The surface covered by this nanobody lay where helix met strand on an acylphosphatase from Paramecium. The helical part presented a mixture of polar and hydrophobic side chains, while the neighbouring strand offered charged side chains and backbone groups available for hydrogen bonding.

Target sequence: MIKKYFSFDFQVIGKVQGVFFRKFTKEQGTNLGLVGWVENQKDGSVKGVAQGDQKKCEEMIHWLSNVGSPKSKIEKMIKTNEREIDKLQYKDFSVRDDKKQK

Starting nanobody: QVQLVESGGGLVQAGGTLKLSCAASGSSFSINSMAWYRQAPGKQRELVASITSSGYTLYADSVKGRFTISKDNAENTLYLRMNSLKPEDTAVYYCKAALSSSSVYLPYWGQGTQVTVSS

Predicted complex (target, then binder):
Amino acid sequence: MIKKYFSFDFQVIGKVQGVFFRKFTKEQGTNLGLVGWVENQKDGSVKGVAQGDQKKCEEMIHWLSNVGSPKSKIEKMIKTNEREIDKLQYKDFSVRDDKKQK
Amino acid sequence: QVQLVESGGGLVQAGGTLKLSCAASGSSFSINSMAWYRQAPGKQRELVASITSSGYTLYADSVKGRFTISKDNAENTLYLRMNSLKPEDTAVYYCKAALSSSSVYLPYWGQGTQVTVSS
């Protein structure tokens, strides 16, 4: 049996920084059994990757586009790079810190 | 363009039941999820319940077991059945949809319907 996973990239635009959005995204992704990462962007948006079971990815897309963290205000969510993959490319769902950029 | 119109609000005594409706109309679009939010006087707007096109639901802890979200895909209508209503459920209830066109998801809001629960 060949297991198929899904991967998508996301960018959430709106009032999504300073409202614990990354923390809640990590919690949501982890609870759904997804792997990937989430990172604040200089333009004020939040960007990342989510990978895992197709139905769980659909639940994550719903959360990223229509729910978000309690104090967030989502104005737009852009989904890109949606594809089937054979193997997960990350071990967990993590928050990426701006300190990693030099 | 998309329009969301709520109905079914009103005055009800504590312990009572209401059913809210939200009709979605407009241009051809893919509805990926719809939700009910509420805003009580002096409070921030909060999520009440949400549902995806595949039927996956989320509920706020304060309404679990009392409220039921559902949708009629043929009629593009979202429902919220509210049982065992409490005075703290008093709020303006808003319908929200996250609609996709290509790969972009945009939120659309209705005008709201008032729910008032008297003790």

All structures and outcomes here were computed predictions, and none was measured in an experiment. Residues are numbered sequentially along each chain, not by an antibody scheme. Each candidate was made from the best design so far, called the parent, and compared with it.

## Candidate 1: position 105

The CDR3 edit p.Tyr105Gly was predicted to bind worse and was dropped. The tyrosine had rested against target Ile61, Ser65, Met77 and Lys79, with a hydrogen bond to Lys79 and a backbone pairing with Met77. With glycine, the binder could not be placed reliably. Losing a ring that bridged helix and strand, while also loosening the backbone, probably explained the decline.

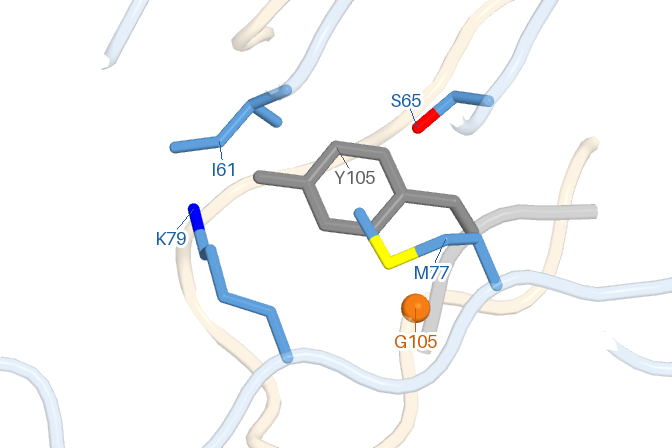
The edit p.Tyr105Gly beside target Ile61, Ser65, Met77 and Lys79, with the old side chain gray, the new residue orange and target residues blue. In every panel, a dashed line is a polar contact in that particular model; the text goes by what most predictions agree on, which may be fewer bonds.

## Candidate 2: position 52

With p.Thr52Ser in CDR2, the candidate far outperformed the parent in silico and replaced it. Both threonine and serine lay against target His62, so the contacts alone did not explain the gain. Serine keeps the hydroxyl but lacks the branching methyl group, and may have fitted more easily beside the histidine ring.

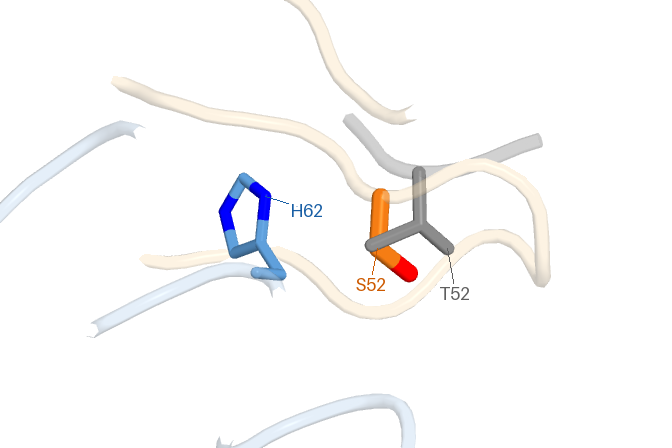
The edit p.Thr52Ser beside target His62.

## Candidate 3: positions 54 and 105

Combining p.Ser54Arg in CDR2 with p.Tyr105Ser in CDR3 gave far worse predicted binding, and the parent stayed. Binder Ser54 had only grazed target Glu58, whereas Tyr105 had spanned helix and strand. No dependable complex emerged. The missing ring was again a likely cause, although the arginine could have contributed.

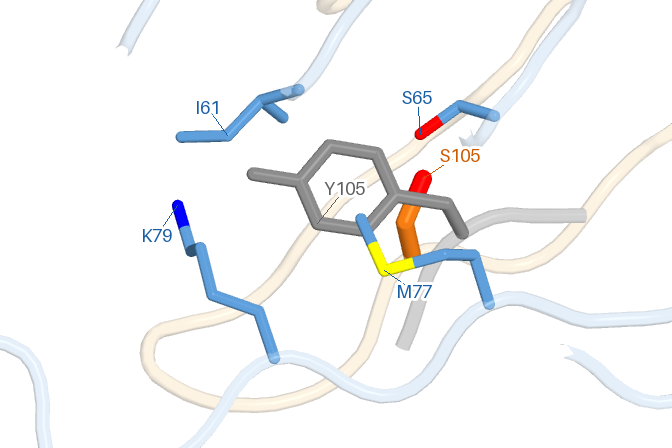
The edit p.Tyr105Ser with target Ile61, Ser65, Met77 and Lys79.

## Candidate 4: positions 28 and 58

The candidate carrying p.Ser28Thr in CDR1 and p.Leu58Ile in CDR2 was predicted to bind better, and both edits were carried forward. Binder position 28 had no lasting contact before or after. At position 58, leucine had touched target Val67, while isoleucine met His62 and Trp63 instead. Branching closer to the backbone may have suited these aromatic neighbours, although neither edit was tested alone. The gain came despite binder Ser33 losing its hydrogen bond to target His62.

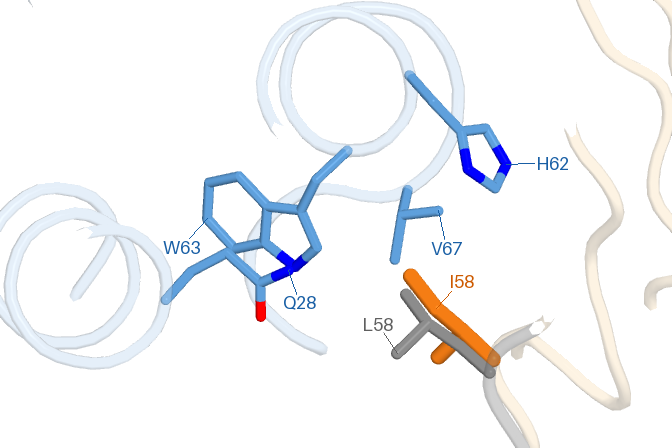
The edit p.Leu58Ile among target Gln28, His62, Trp63 and Val67.

## Candidate 5: positions 51 and 56

The CDR2 pair p.Ile51Leu and p.Tyr56Arg underperformed by a wide margin in silico and was discarded. Either residue at position 51 merely brushed target His62. Binder Tyr56 had hydrogen-bonded to target Gln28 and leaned on Glu59 and His62. Arginine retained only Glu59 and brought its positive charge near target Lys56, suggesting repulsion as well as poorer packing. Binder Ile58 also lost touch with His62, though Ser33 regained its hydrogen bond there.

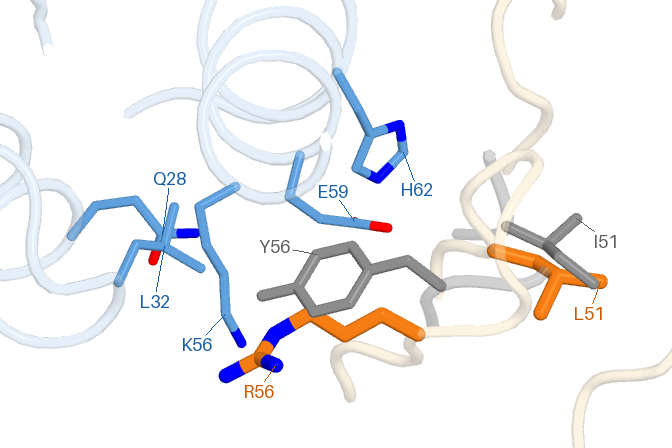
The edits p.Tyr56Arg and p.Ile51Leu with target Gln28, Lys56, Glu59 and His62.

## Candidate 6: positions 32 and 54

Introducing p.Asn32Tyr in CDR1 and p.Ser54Tyr in CDR2 made predicted binding far worse, so neither was kept. Binder Asn32 had lightly touched target Ile61, His62 and Ser65, and Ser54 had no stable partner. The candidate's placement was uncertain, perhaps because there was too little room near the helix for added rings.

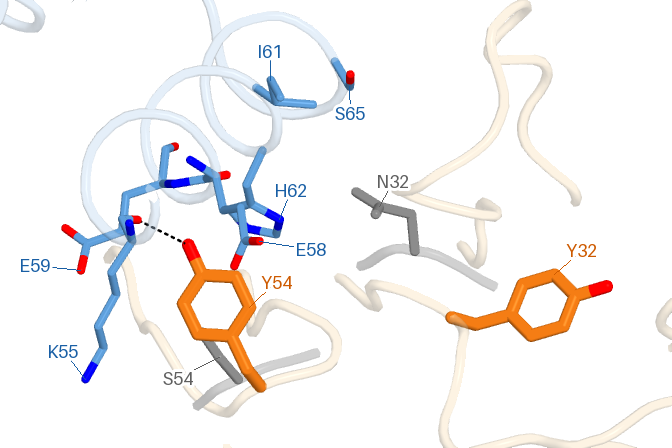
The edits p.Ser54Tyr and p.Asn32Tyr with target Glu58, Glu59, Ile61, His62 and Ser65.

## Candidate 7: positions 34, 96 and 107

Together, p.Met34Asn in CDR1 and p.Lys96Asp and p.Pro107Leu in CDR3 greatly underperformed in silico and were set aside. Binder Lys96 had lain against target Asn66 and hydrogen-bonded to its backbone, Met34 had just reached Asn66, and Pro107 had rested on Glu75. No reliable arrangement was found afterwards. Short, negative aspartate cannot replace lysine as a donor to a backbone carbonyl, but the other edits may also have done harm.

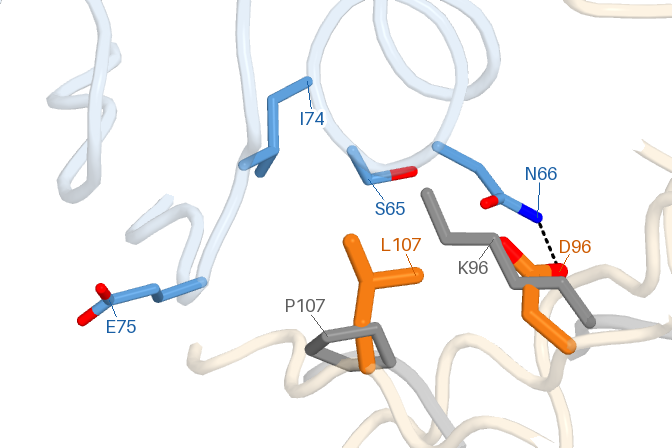
The edits p.Pro107Leu and p.Lys96Asp with target Ser65, Asn66, Ile74 and Glu75.

## Candidate 8: position 32

On its own, p.Asn32Tyr was predicted to bind far worse, leaving the parent in place. Asparagine's faint contacts with target Ile61, His62 and Ser65 gave way to an uncertain complex. This edit was therefore enough to cause a loss like that of candidate 6. A residue that makes little contact may still occupy a space too tight for a larger one.

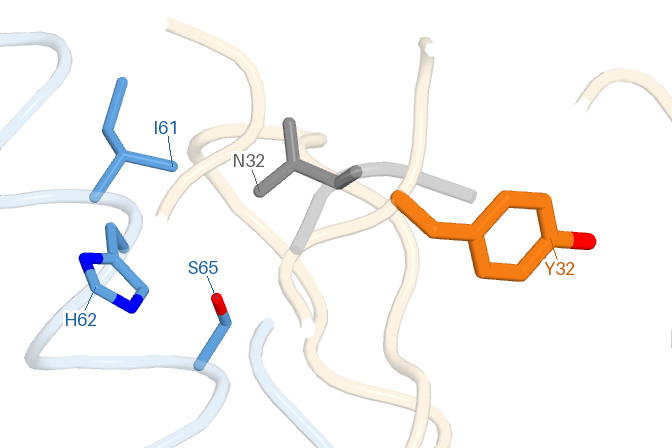
The edit p.Asn32Tyr, laid onto the parent's pose, beside target Ile61, His62 and Ser65.

## Candidate 9: position 29

The CDR1 edit p.Phe29Tyr left predicted binding about the same and was not adopted. Neither ring engaged the target consistently, so the added hydroxyl apparently had nothing to offer the interface.

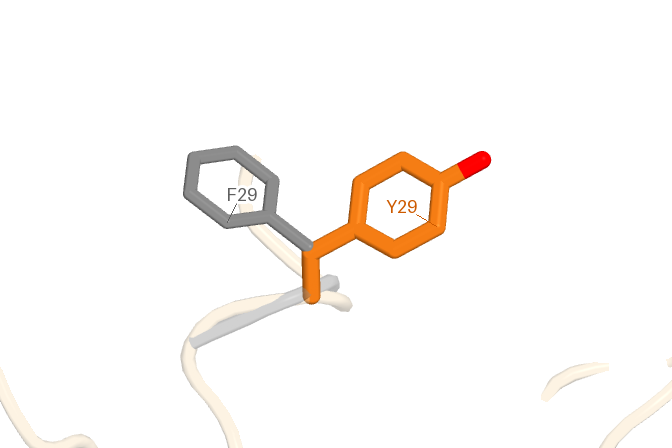
The edit p.Phe29Tyr, with no target residue near enough to draw.

## Candidate 10: positions 100, 106 and 107

With p.Ser100Glu, p.Leu106Glu and p.Pro107Gly in CDR3, the candidate roughly matched the parent in silico, and the parent was retained. Position 100 found no steady partner either way. Binder Glu106 kept leucine's packing against target Lys76 and added a salt bridge, while Gly107 exchanged proline's packing against Glu75 for a backbone hydrogen bond.

Elsewhere, binder Lys96 gained a hydrogen bond to the backbone of target Ile74 and Val104 reached Ile78, but Tyr56 lost its bond to target Gln28. The cost of desolvating charges and ordering a more flexible loop may have offset the new interactions.

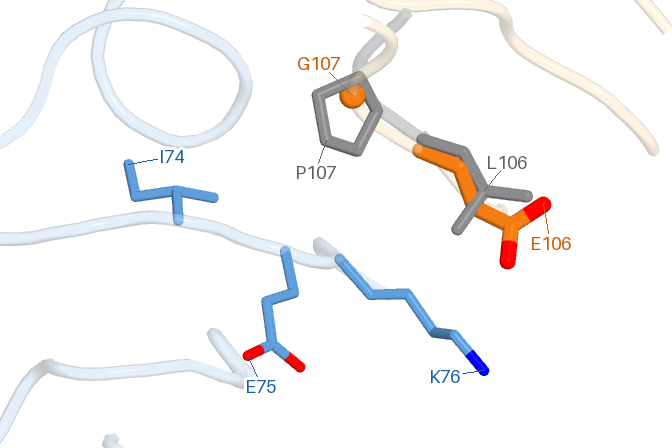
The edits p.Leu106Glu and p.Pro107Gly along target Ile74, Glu75 and Lys76.

## Candidate 11: positions 35, 52 and 103

One edit in each CDR, p.Ala35Arg, p.Ser52Pro and p.Ser103Tyr, produced far worse predicted binding, and none was kept. Binder Ala35 had skimmed target Asn66, Ser52 had sat against His62, and Ser103 had both touched Lys79 and paired with its backbone. The new complex could not be modelled with confidence. Two bulky replacements and a backbone-constraining proline offered several possible causes that could not be separated.

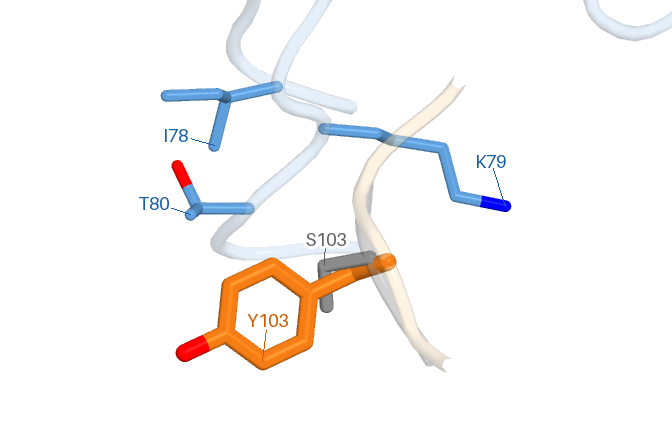
The edit p.Ser103Tyr near target Ile78, Lys79 and Thr80.

## Candidate 12: positions 52, 97 and 98

The combination of p.Ser52Gln in CDR2 with p.Ala97Pro and p.Ala98Gly in CDR3 strongly underperformed in silico and was dropped. In the parent, Ser52 had met target His62, Ala97 had grazed Asn66, and Ala98 had nestled against Ser65 and Asn66. The candidate had no trustworthy placement. Glutamine may have crowded the histidine, or proline and glycine may have reshaped the base of CDR3 and removed a useful methyl group.

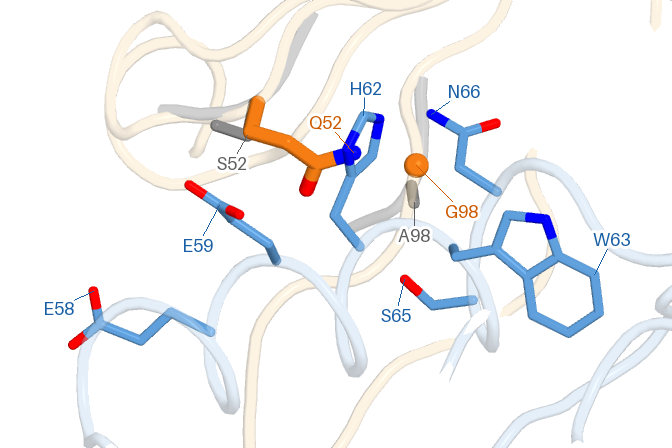
The edits p.Ser52Gln and p.Ala98Gly, laid onto the parent's pose, with target Glu59, His62, Ser65 and Asn66.

## Candidate 13: positions 56, 58 and 103

A candidate bearing p.Tyr56Phe and p.Ile58Tyr in CDR2 and p.Ser103Gly in CDR3 was predicted to bind worse and went no further. Binder Phe56 still touched target Glu59 but lost the Gln28 hydrogen bond and the His62 contact. Tyr58 took over that bond and lay against target Gln28, His62, Trp63 and Val67. Gly103 kept only the backbone pairing with target Lys79. Binder Asn32 and Ser33 also gained hydrogen bonds, to target Ser65 and His62 respectively, so the contacts did not readily explain the decline.

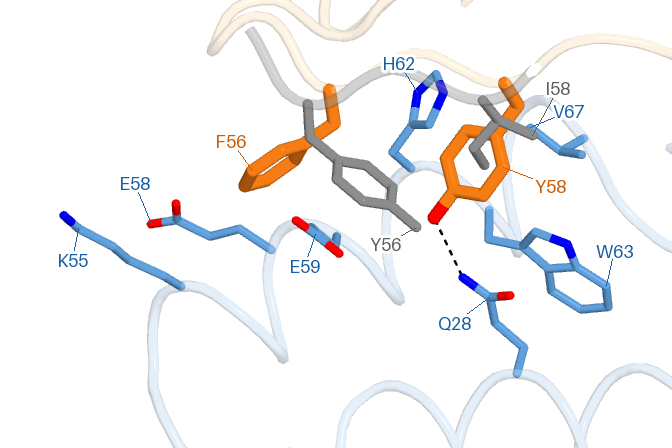
The edits p.Ile58Tyr and p.Tyr56Phe with target Gln28, Glu59, His62, Trp63 and Val67.

## Candidate 14: positions 30, 53 and 103

The combination of p.Ser30Arg in CDR1, p.Ser53Arg in CDR2 and p.Ser103Gly in CDR3 outperformed the parent in silico and became the new parent. Like the serines they replaced, the arginines made no persistent contact. Gly103 gave up packing against target Lys79 but preserved the backbone bond, which needs no side chain. Binder Tyr56 lost its hydrogen bond to target Gln28. These contacts did not account for the gain, and no single edit could be credited.

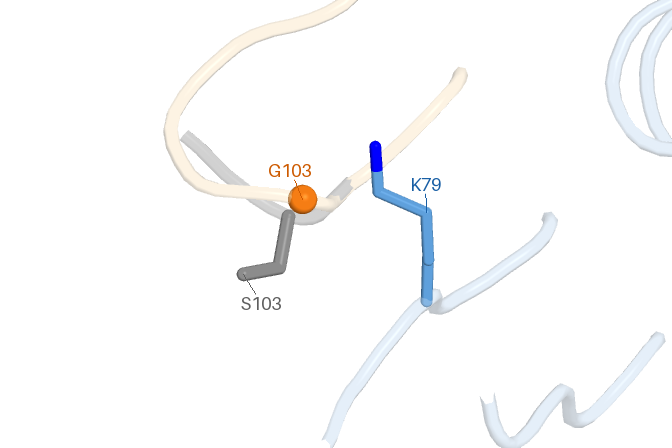
The edit p.Ser103Gly beside target Lys79.

## Candidate 15: positions 52 and 106

After p.Ser52Arg in CDR2 and p.Leu106Pro in CDR3, predicted binding was far worse, and both were discarded. Binder Ser52 had contacted target His62 and Leu106 had lain along Lys76, but the candidate found no convincing orientation. Arginine may have been too large beside the histidine, and proline may have distorted the stretch of CDR3 that followed the target strand.

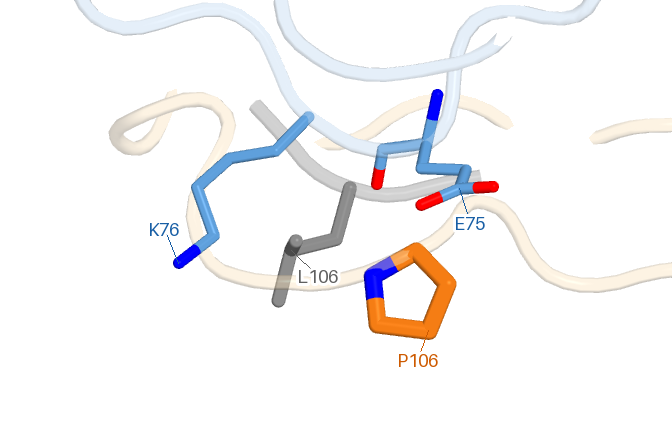
The edit p.Leu106Pro, laid onto the parent's pose, near target Glu75 and Lys76.

## Candidate 16: positions 32 and 33

The CDR1 edits p.Asn32His and p.Ser33Lys underperformed heavily in silico, so the parent stood. Binder Ser33 had touched target His62 and hydrogen-bonded to Asn66 through both backbone and side chain, while Asn32 had brushed the same helix. The edited complex was too uncertain to interpret. Larger side chains plausibly disrupted this close approach.

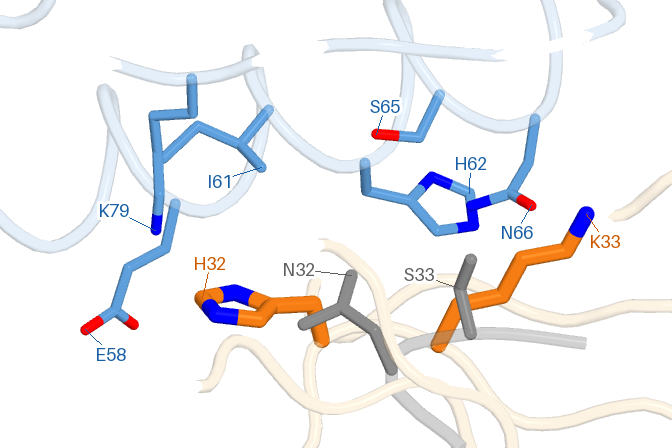
The edits p.Ser33Lys and p.Asn32His with target Ile61, His62, Ser65 and Asn66.

## What the predictions favored

Candidate 14 was the best design overall and was predicted to bind far better than the start, with a confidently modelled interface. It carried p.Ser28Thr, p.Ser30Arg, p.Thr52Ser, p.Ser53Arg, p.Leu58Ile and p.Ser103Gly.

Final nanobody: QVQLVESGGGLVQAGGTLKLSCAASGSTFRINSMAWYRQAPGKQRELVASISRSGYTIYADSVKGRFTISKDNAENTLYLRMNSLKPEDTAVYYCKAALSSSGVYLPYWGQGTQVTVSS

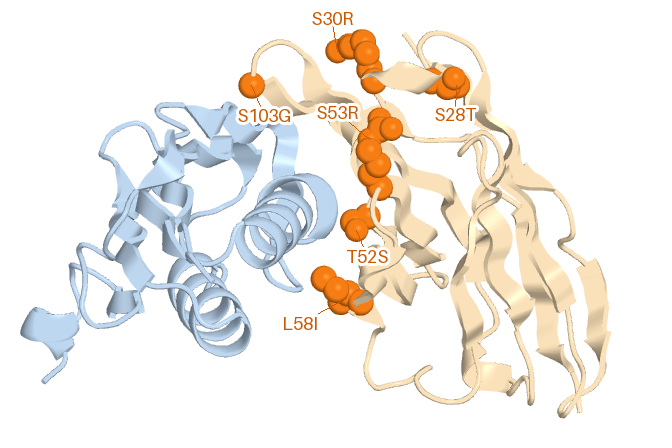
The whole final complex, with the target pale blue, the binder pale orange and side chains that differ from the start as orange spheres.

Around target His62 and Asn66, the predictions favored small binder residues: serines at 33, 50 and 52, and alanine at 98. Of these, Ser52 had the clearest support, as the only improvement from a single edit. Binder Tyr37 and Lys96 donated hydrogen bonds to the Asn66 backbone, while aromatic Tyr56 and aliphatic Ile58 covered target Glu59 and His62.

Along the target strand, the favored binder paired its backbone at 103 and 105 with Lys79 and Met77, and used the ring of Tyr105 to bridge to the helix. Binder Val104, Leu106 and Pro107 rested against target Lys76 and Glu75, although a candidate with Glu106 and Gly107 did about as well.

The predictions argued most directly against removing the ring at binder position 105 or introducing tyrosine at 32. Combined edits also cautioned against large residues at 33, 35 and 52, positive charge at 56, negative charge at 96, and new prolines in the contacting loops. Extra hydrogen bonds or a salt bridge did not guarantee better predicted binding.